The target was a DUF732 domain-containing protein from Pseudomonadota, possibly a single domain of it. Its site was largely helical, with nonpolar side chains lying among charged ones.

Target sequence: MLSKTISKAAFGLAFLLAAATLSSVQAAEPTDDNKMNGAWEDLAETEGNLLSNAQFSQLTHLAYQTAAVRVCDSHTLDKEAVGNALDKILTGAADQKLTDAQQEERTAAILIAFGARYGLFIAEGHADKGRFCESAIKLKESPGGLPVFLK

Starting design, a 93-residue minibinder: SSEEEERKKNKKKADEALEEIIKFAEESDDIDEIRKKLKEIALKLENKLQIYYFMKYMLENFSDEELEELFGVDVSGGPIYSLFFGLGYLLAQ

The two are predicted to dock like this:
């Protein structure tokens, strides 16, 4: 209905812009009081089942740490590890027989999903830098099995 | 095939967007105006493939220093995903 009349890519870019005006912390764990729930829900609707839930979580986690480097000024990013983690997501449908065009479309969608998450986390970090950066420190100190890309 | 024609159409649209930003950047000395134009051009792209091709063409046609200035991200080593971070950041402003 609404999404049918707007190109997915143009809608995604406009959605990134709108979501940047909202205040929320996704990386601090989703809660009932997450004020950016609408923005995250709209992003998920646009993405559909592009990736498995595990892959979406990995993508989200990766985008969060990348945004933390930008917002917090006290970390650097392990670019090689980020690239490797992203490559695993990009190739995670290797048993599907996609045409070259279908593979390009999948790659484009994943990269846009990555950039969208990054933009949302940037907005959240600027809205409450102290809380956002405290979460990044806690992740680095006590990751709980999650991969850490902050140096 | 119609799939091949769609790819060519999307590549042509992305190439036109690239030409537009190159021309504007050559005519302007104001980085903020160039970033504003870049945002405008990106928002006019019609689908994910056009955005993807546009970002690939940007990576191929601008130096790392220029891309860093335009997108505010470190693009050394040339991975395209860094430009998508830059696009997300630019649009979040």
């Amino acid at each position: 209905m609404l999404s049918k009349t707007i190109s997915k890519a143009a809608f995604g870019l406009a959605f990134l812009l709108a979501a940047a005006t909202l205040s929320s912390v996704q990386a601090a764990e989703p809660t009932d009081d997450n004020k950016m729930n609408g923005a995250w829900e709209d992003l998920a609707e646009t993405e559909g089942n592009l990736l498995s839930n595990a892959q979406f979580s990995q993508l989200t986690h990766l985008a969060y740490q990348t945004a933390a480097v930008r917002v917090c000024d006290s970390h650097t990013l392990d670019k090689e590890a980020v690239g490797n983690a992203l490559d695993k997501i990009l190739t995670g449908a290797a048993d599907q027989k996609l045409t070259d065009a279908q593979q390009e479309e999948r790659t484009a969608a994943i990269l846009i999903a990555f950039g969208a998450r990054y933009g949302l986390f940037i907005a959240e970090g600027h809205a409450d830098k102290g809380r956002f950066c405290e979460s990044a420190i806690k992740l680095k100190e006590s990751p709980g099995g999650l991969p850490v890309f902050l140096k | 095939s119609s799939e091949e024609e769609e790819r060519k159409k999307n590549k042509k649209k992305a190439d036109e967007a690239l030409e537009e930003i190159i021309k504007f950047a050559e005519e302007s000395d104001d980085i903020d105006e160039i970033r504003k134009k870049l945002k405008e051009i990106a928002l006019k792209l019609e689908n994910k493939l056009q955005i993807y091709y546009f970002m690939k063409y940007m990576l191929e046609n601008f130096s790392d220093e220029e891309l860093e200035e335009l997108f505010g991200v470190d693009v050394s080593g040339g991975p395209i995903y860094s430009l998508f971070f830059g696009l997300g950041y630019l649009l979040a402003q």

All structures and effects described here were predicted by models, and none was tested in the laboratory. Each swap was made in the best binder so far, called the reference.

In trial 1, the Y52F variant was built from the starting design and was predicted to be much the weaker binder. Tyr52, in binder helix 3, had rested against target Thr107, Ala108 and Leu111, whereas the variant could not be placed reliably. Only a hydroxyl was removed, and the contacts did not explain its importance.

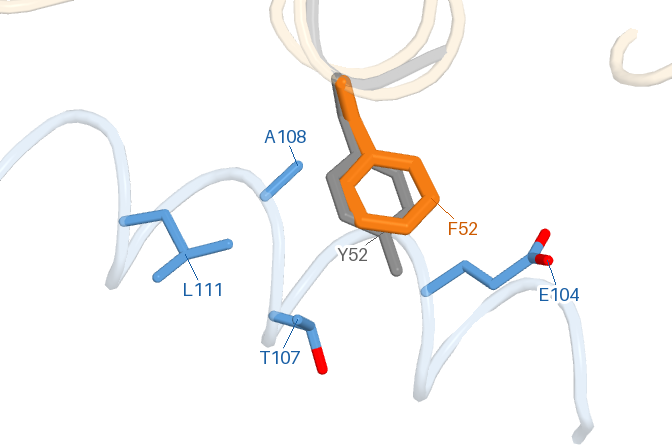
Y52F laid onto the reference pose near target Glu104, Thr107, Ala108 and Leu111, with the old side chain gray, the new one orange and target residues blue. The close-ups each come from a single predicted structure, whose polar contacts are dashed; only those that persist from model to model count as bonds in the text.

Trial 2 suggested that K48Q might render the binder far less potent than the reference. Lys48, in binder helix 3, had lain against target Ala109 and Ile112, and no dependable complex emerged with glutamine. Lysine's long hydrocarbon stem may have suited that nonpolar patch better than a shorter amide.

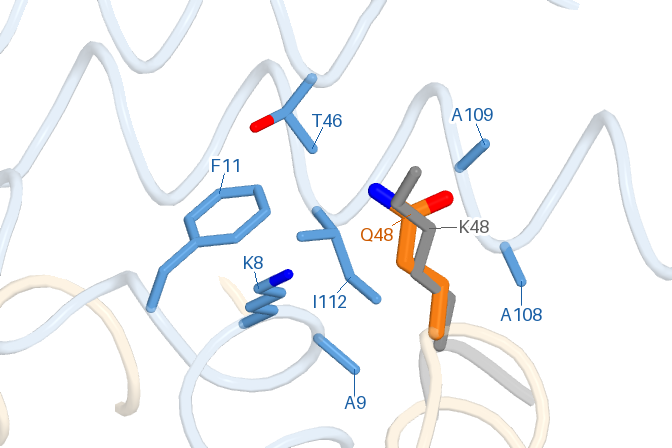
K48Q amid target residues including Phe11, Ala108, Ala109 and Ile112.

In trial 3, F54L improved predicted binding, and the variant became the reference. Neither side chain at this helix 3 position kept in contact with the target, but the binder shifted and its Leu91 met target Phe15. The benefit was probably indirect, perhaps through altered packing within the binder.

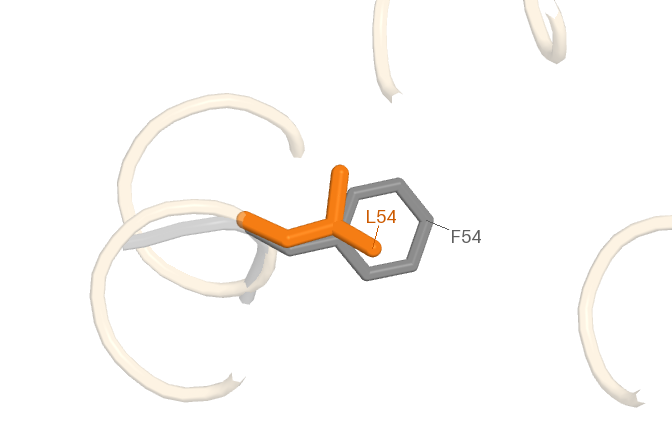
F54L, with no target residue near enough to be drawn.

Of the reference and the Y53R variant of trial 4, the better predicted binder was the reference, by far. Binder Tyr53 had both leaned on and hydrogen-bonded to target Glu104. Arginine could in principle pair with that glutamate, yet the variant found no convincing placement, suggesting that opposite charge could not replace the fit of the phenol ring.

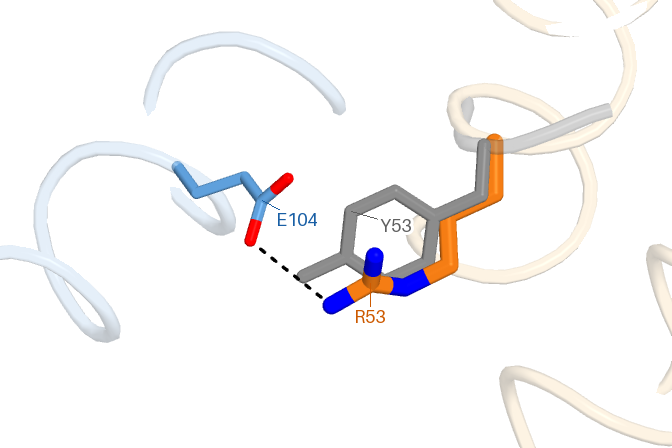
Y53R beside target Glu104.

Trial 5 built F84E from the reference, giving a much weaker binder in the model. Phe84, in binder helix 5, had covered target Leu111 and Ile112, and with glutamate the binding arrangement became uncertain. Burying a carboxylate against these hydrophobic side chains was probably too costly.

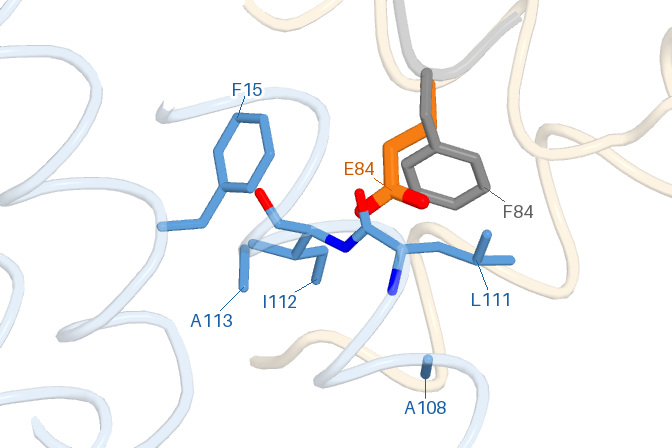
F84E laid onto the reference pose, near target Phe15, Leu111 and Ile112.

In trial 6, E3D left the binder's predicted potency about equal to the reference's and was not kept. Glu3, in binder helix 1, had touched target Ala101, while the shorter aspartate made no lasting contact and the binder moved. That contact apparently contributed little.

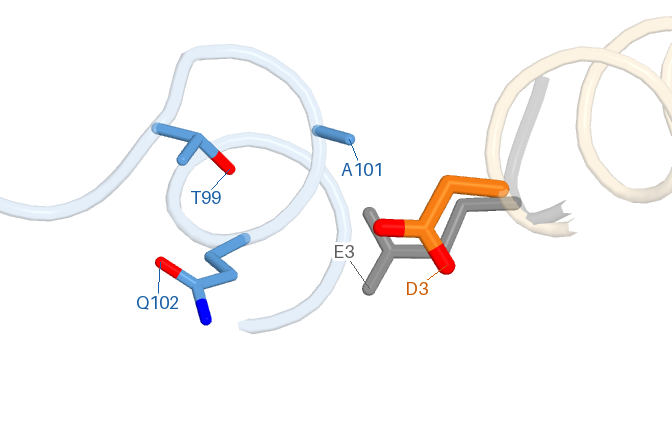
E3D near target Thr99, Ala101 and Gln102.

In trial 7, D74A greatly weakened computed binding. Asp74, in a binder loop, had formed a salt bridge with target Lys79. Alanine offered no charge, and the variant had no reliable docking position, so the ion pair may have anchored this loop.

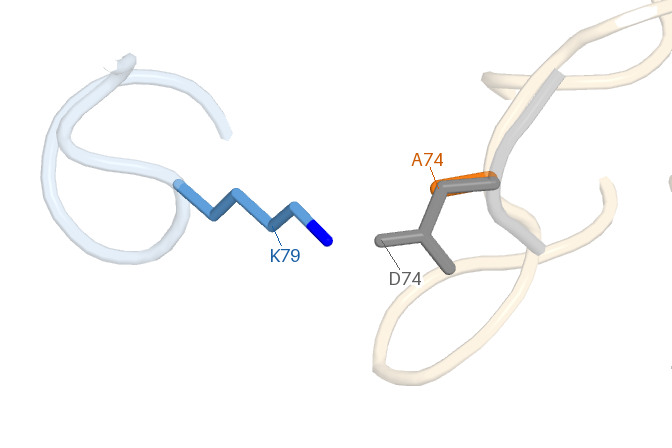
D74A laid onto the reference pose beside target Lys79.

Between the reference and the I80M variant of trial 8, the better modelled binder was the reference. Ile80, in binder helix 5, had only grazed target Leu111, and methionine held no steady contact. So small a loss hardly explained the result, though the branched isoleucine may also have supported its neighbours.

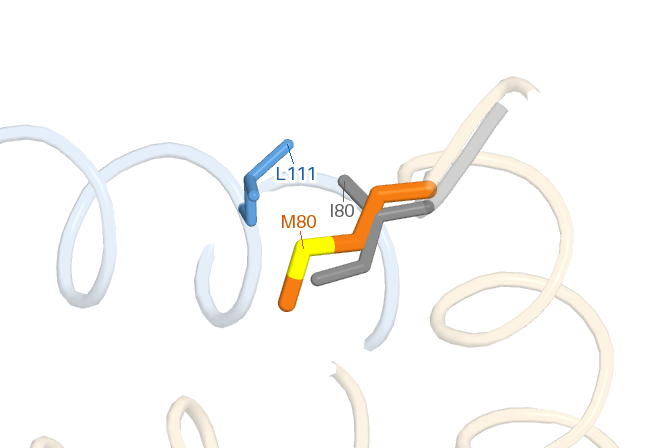
I80M near target Leu111.

The R7K variant, built from the reference in trial 9, was predicted to be neither stronger nor weaker and was set aside. Arg7, in binder helix 1, had touched target Ala101 and formed a salt bridge with target Glu104. Lysine kept the bridge in a shifted pose and gave up the alanine contact at no evident cost.

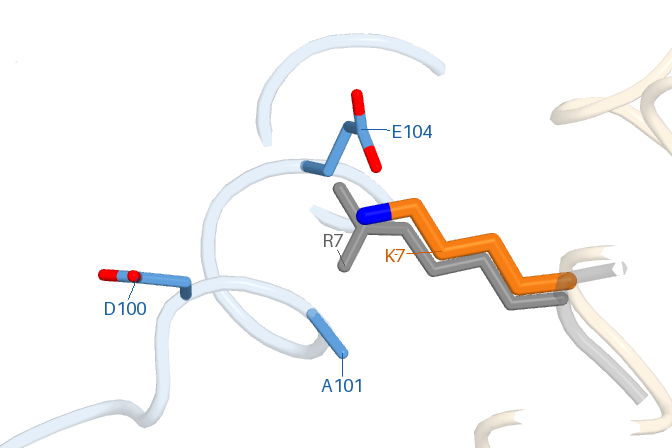
R7K with target Asp100, Ala101 and Glu104.

Trial 10 indicated that Y53Q might make the binder less potent than the reference. Glutamine lost the tyrosine's hydrogen bond and packing with target Glu104. The binder moved, and its Lys56 formed a salt bridge with that glutamate, which may explain why the setback was milder than with arginine.

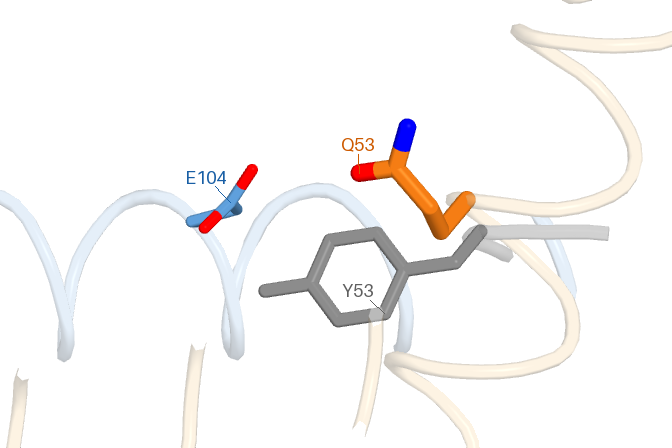
Y53Q beside target Glu104.

In trial 11, R7N had essentially no effect on predicted binding and was not carried forward. Asparagine merely brushed target Glu104, without the salt bridge or the contact with target Ala101, and in the shifted complex binder Leu91 left target Phe15. Together with R7K, this suggested that position 7 did not need a positive charge.

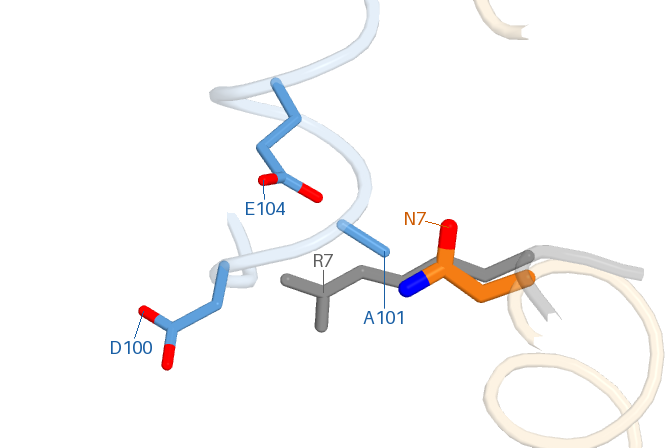
R7N with target Asp100, Ala101 and Glu104.

Of the reference and the F85I variant of trial 12, the better predicted binder was the variant, by a wide margin, and it became the reference. Phe85, in binder helix 5, had contacted target Thr66, Phe114 and Tyr118, and isoleucine retained the aromatic partners. As the binder resettled, its Tyr89 reached target Tyr118 and its Leu91 reached target Leu16. A smaller, still hydrophobic side chain may have let the helix seat more closely.

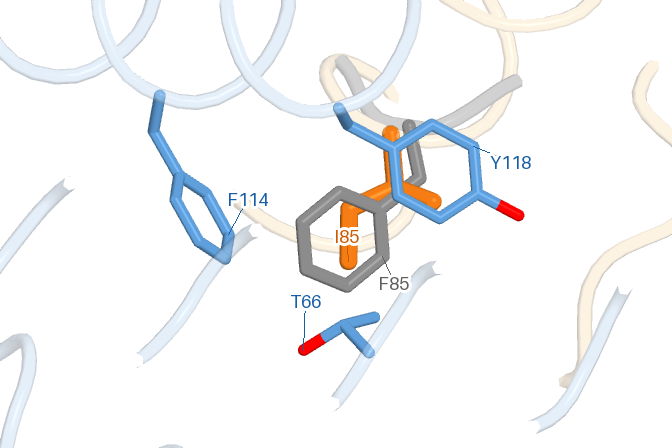
F85I among target Thr66, Phe114 and Tyr118.

In trial 13, Y81L was built from this new reference and was computed to be a far weaker binder. Binder Tyr81 had hydrogen-bonded to the backbone of target Lys79 and lain against target Gly83 and Leu86. Leucine contacted target Leu86 and Phe114 but could not make that bond. Binder Leu43 and Leu91 also lost target Leu16, and binder Ile51 lost target Ile112, suggesting that the tyrosine helped align the wider interface.

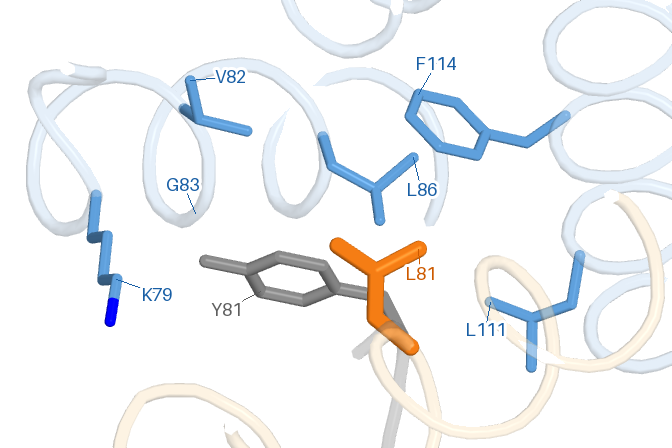
Y81L amid target residues including Lys79, Gly83, Leu86 and Phe114.

Trial 14 suggested that G78H might render the binder more potent than the reference, and the swap was kept. Gly78, in a binder loop, had made no persistent contact, whereas histidine settled against target Gly83, whose lack of a side chain probably left room for a ring. Binder Asp74 gained a backbone hydrogen bond with target Lys79, and binder Tyr81 gained packing and a hydrogen bond with target Asp87. These gains apparently outweighed losing binder Tyr89's hydrogen bond to target Arg70 and the contacts of binder Arg7 and Ala92 with target Ala101 and Ile122, respectively.

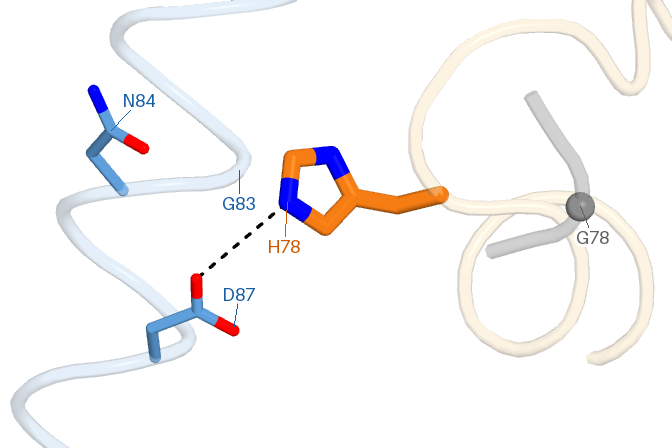
G78H near target Gly83, Asn84 and Asp87, with the old binder laid onto the new pose.

In trial 15, E46Q made no appreciable difference to modelled binding, so the reference stood. Glu46, in a binder loop, had rested on target Lys8. Glutamine only skimmed target Lys8, Ala9, Ala10 and Leu13, while binder Arg7 regained target Ala101. The negative charge seemed dispensable here.

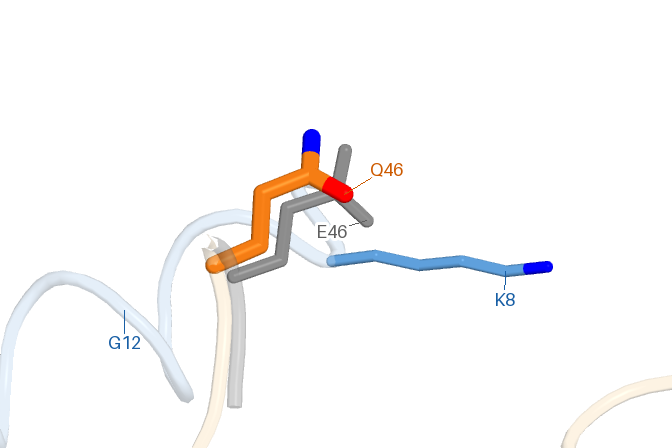
E46Q near target Lys8 and Gly12.

Between the reference and the Y89H variant of trial 16, the reference was by far the better predicted binder. Tyr89, in binder helix 5, had nestled against target Arg70, Tyr118 and Ile122, and the variant yielded no trustworthy complex. Histidine's smaller, more polar ring probably could not span that surface.

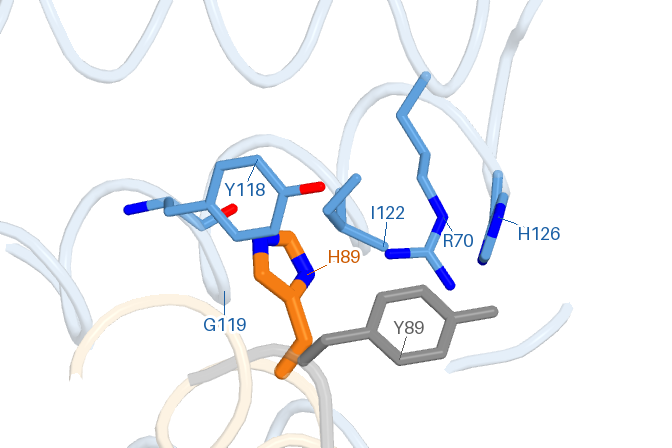
Y89H laid onto the reference pose, near target Arg70, Tyr118, Ile122 and His126.

The F84Q variant, made from the reference in trial 17, was expected to be much the weaker binder. Without binder Phe84 over target Leu111 and Ile112, the placement was again uncertain. Since neutral glutamine fared like glutamate, the likely problem was the loss of a large hydrophobic ring rather than charge alone.

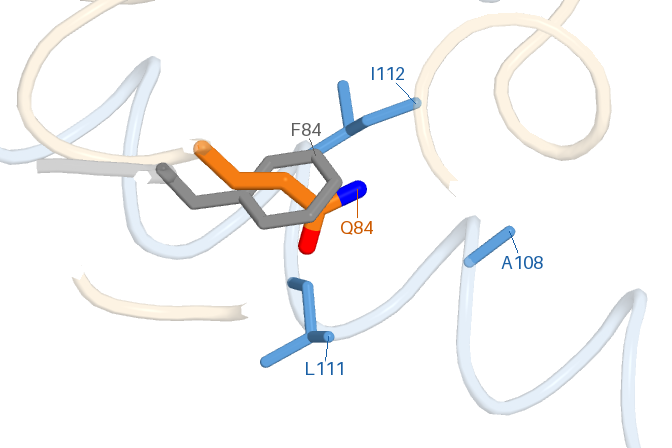
F84Q laid onto the reference pose beside target Ala108, Leu111 and Ile112.

In trial 18, Y52F, now made in the current reference, was predicted to render the binder far less potent. Binder Tyr52 had still lain along target Thr107, Ala108 and Leu111, and phenylalanine again left no well-defined complex. Gains elsewhere had apparently not made the hydroxyl expendable, although no hydrogen-bond partner on the target was identified.

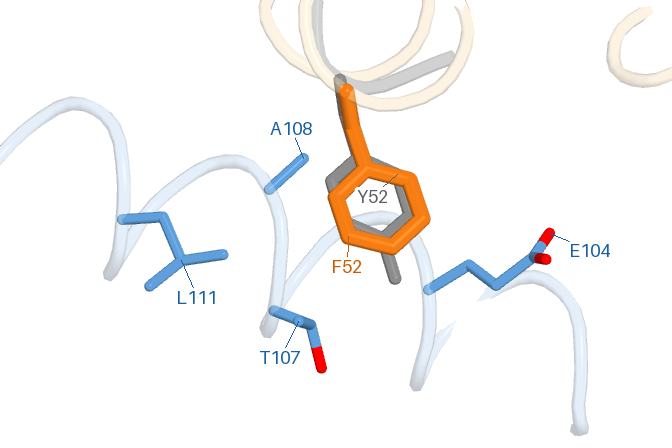
Y52F laid onto the reference pose near target Glu104, Thr107, Ala108 and Leu111.

The best design was that of trial 14, carrying F54L, F85I and G78H. It had a confidently modelled interface and was predicted to bind far better than the starting design.

Final sequence: SSEEEERKKNKKKADEALEEIIKFAEESDDIDEIRKKLKEIALKLENKLQIYYLMKYMLENFSDEELEELFGVDVSGHPIYSLFIGLGYLLAQ

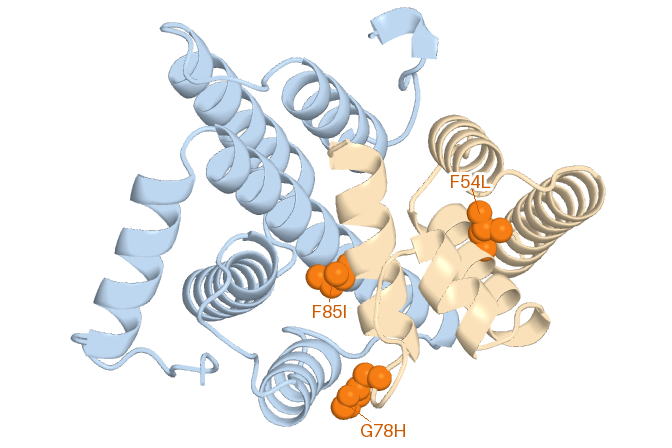
The whole final complex, with the target pale blue, the binder pale orange and side chains that differ from the start as orange spheres.

The predictions favored an interface carried by binder helices 3 and 5 and the loop before helix 5. In helix 3, they preferred the long Lys48 over target Phe11, Ala109 and Ile112, Tyr52 with its hydroxyl along target Thr107, Ala108 and Leu111, and Tyr53 hydrogen-bonded to target Glu104. Leucine was preferred at position 54, away from direct contact. In helix 5, they favored a hydrogen-bonding Tyr81 by target Leu86 and Asp87, hydrophobic Phe84 on target Leu111 and Ile112, the compact Ile85 against target Phe114 and Tyr118, and the large ring of Tyr89 by target Arg70 and Ile122. In the loop, they favored acidic Asp74 opposite target Lys79 and His78 over target Gly83.

Binder positions 3, 7 and 46 tolerated the swaps tried. The predictions argued against replacing the interface tyrosines, putting polar side chains at position 84, removing the charge of Asp74, or exchanging Lys48 for glutamine or Ile80 for methionine.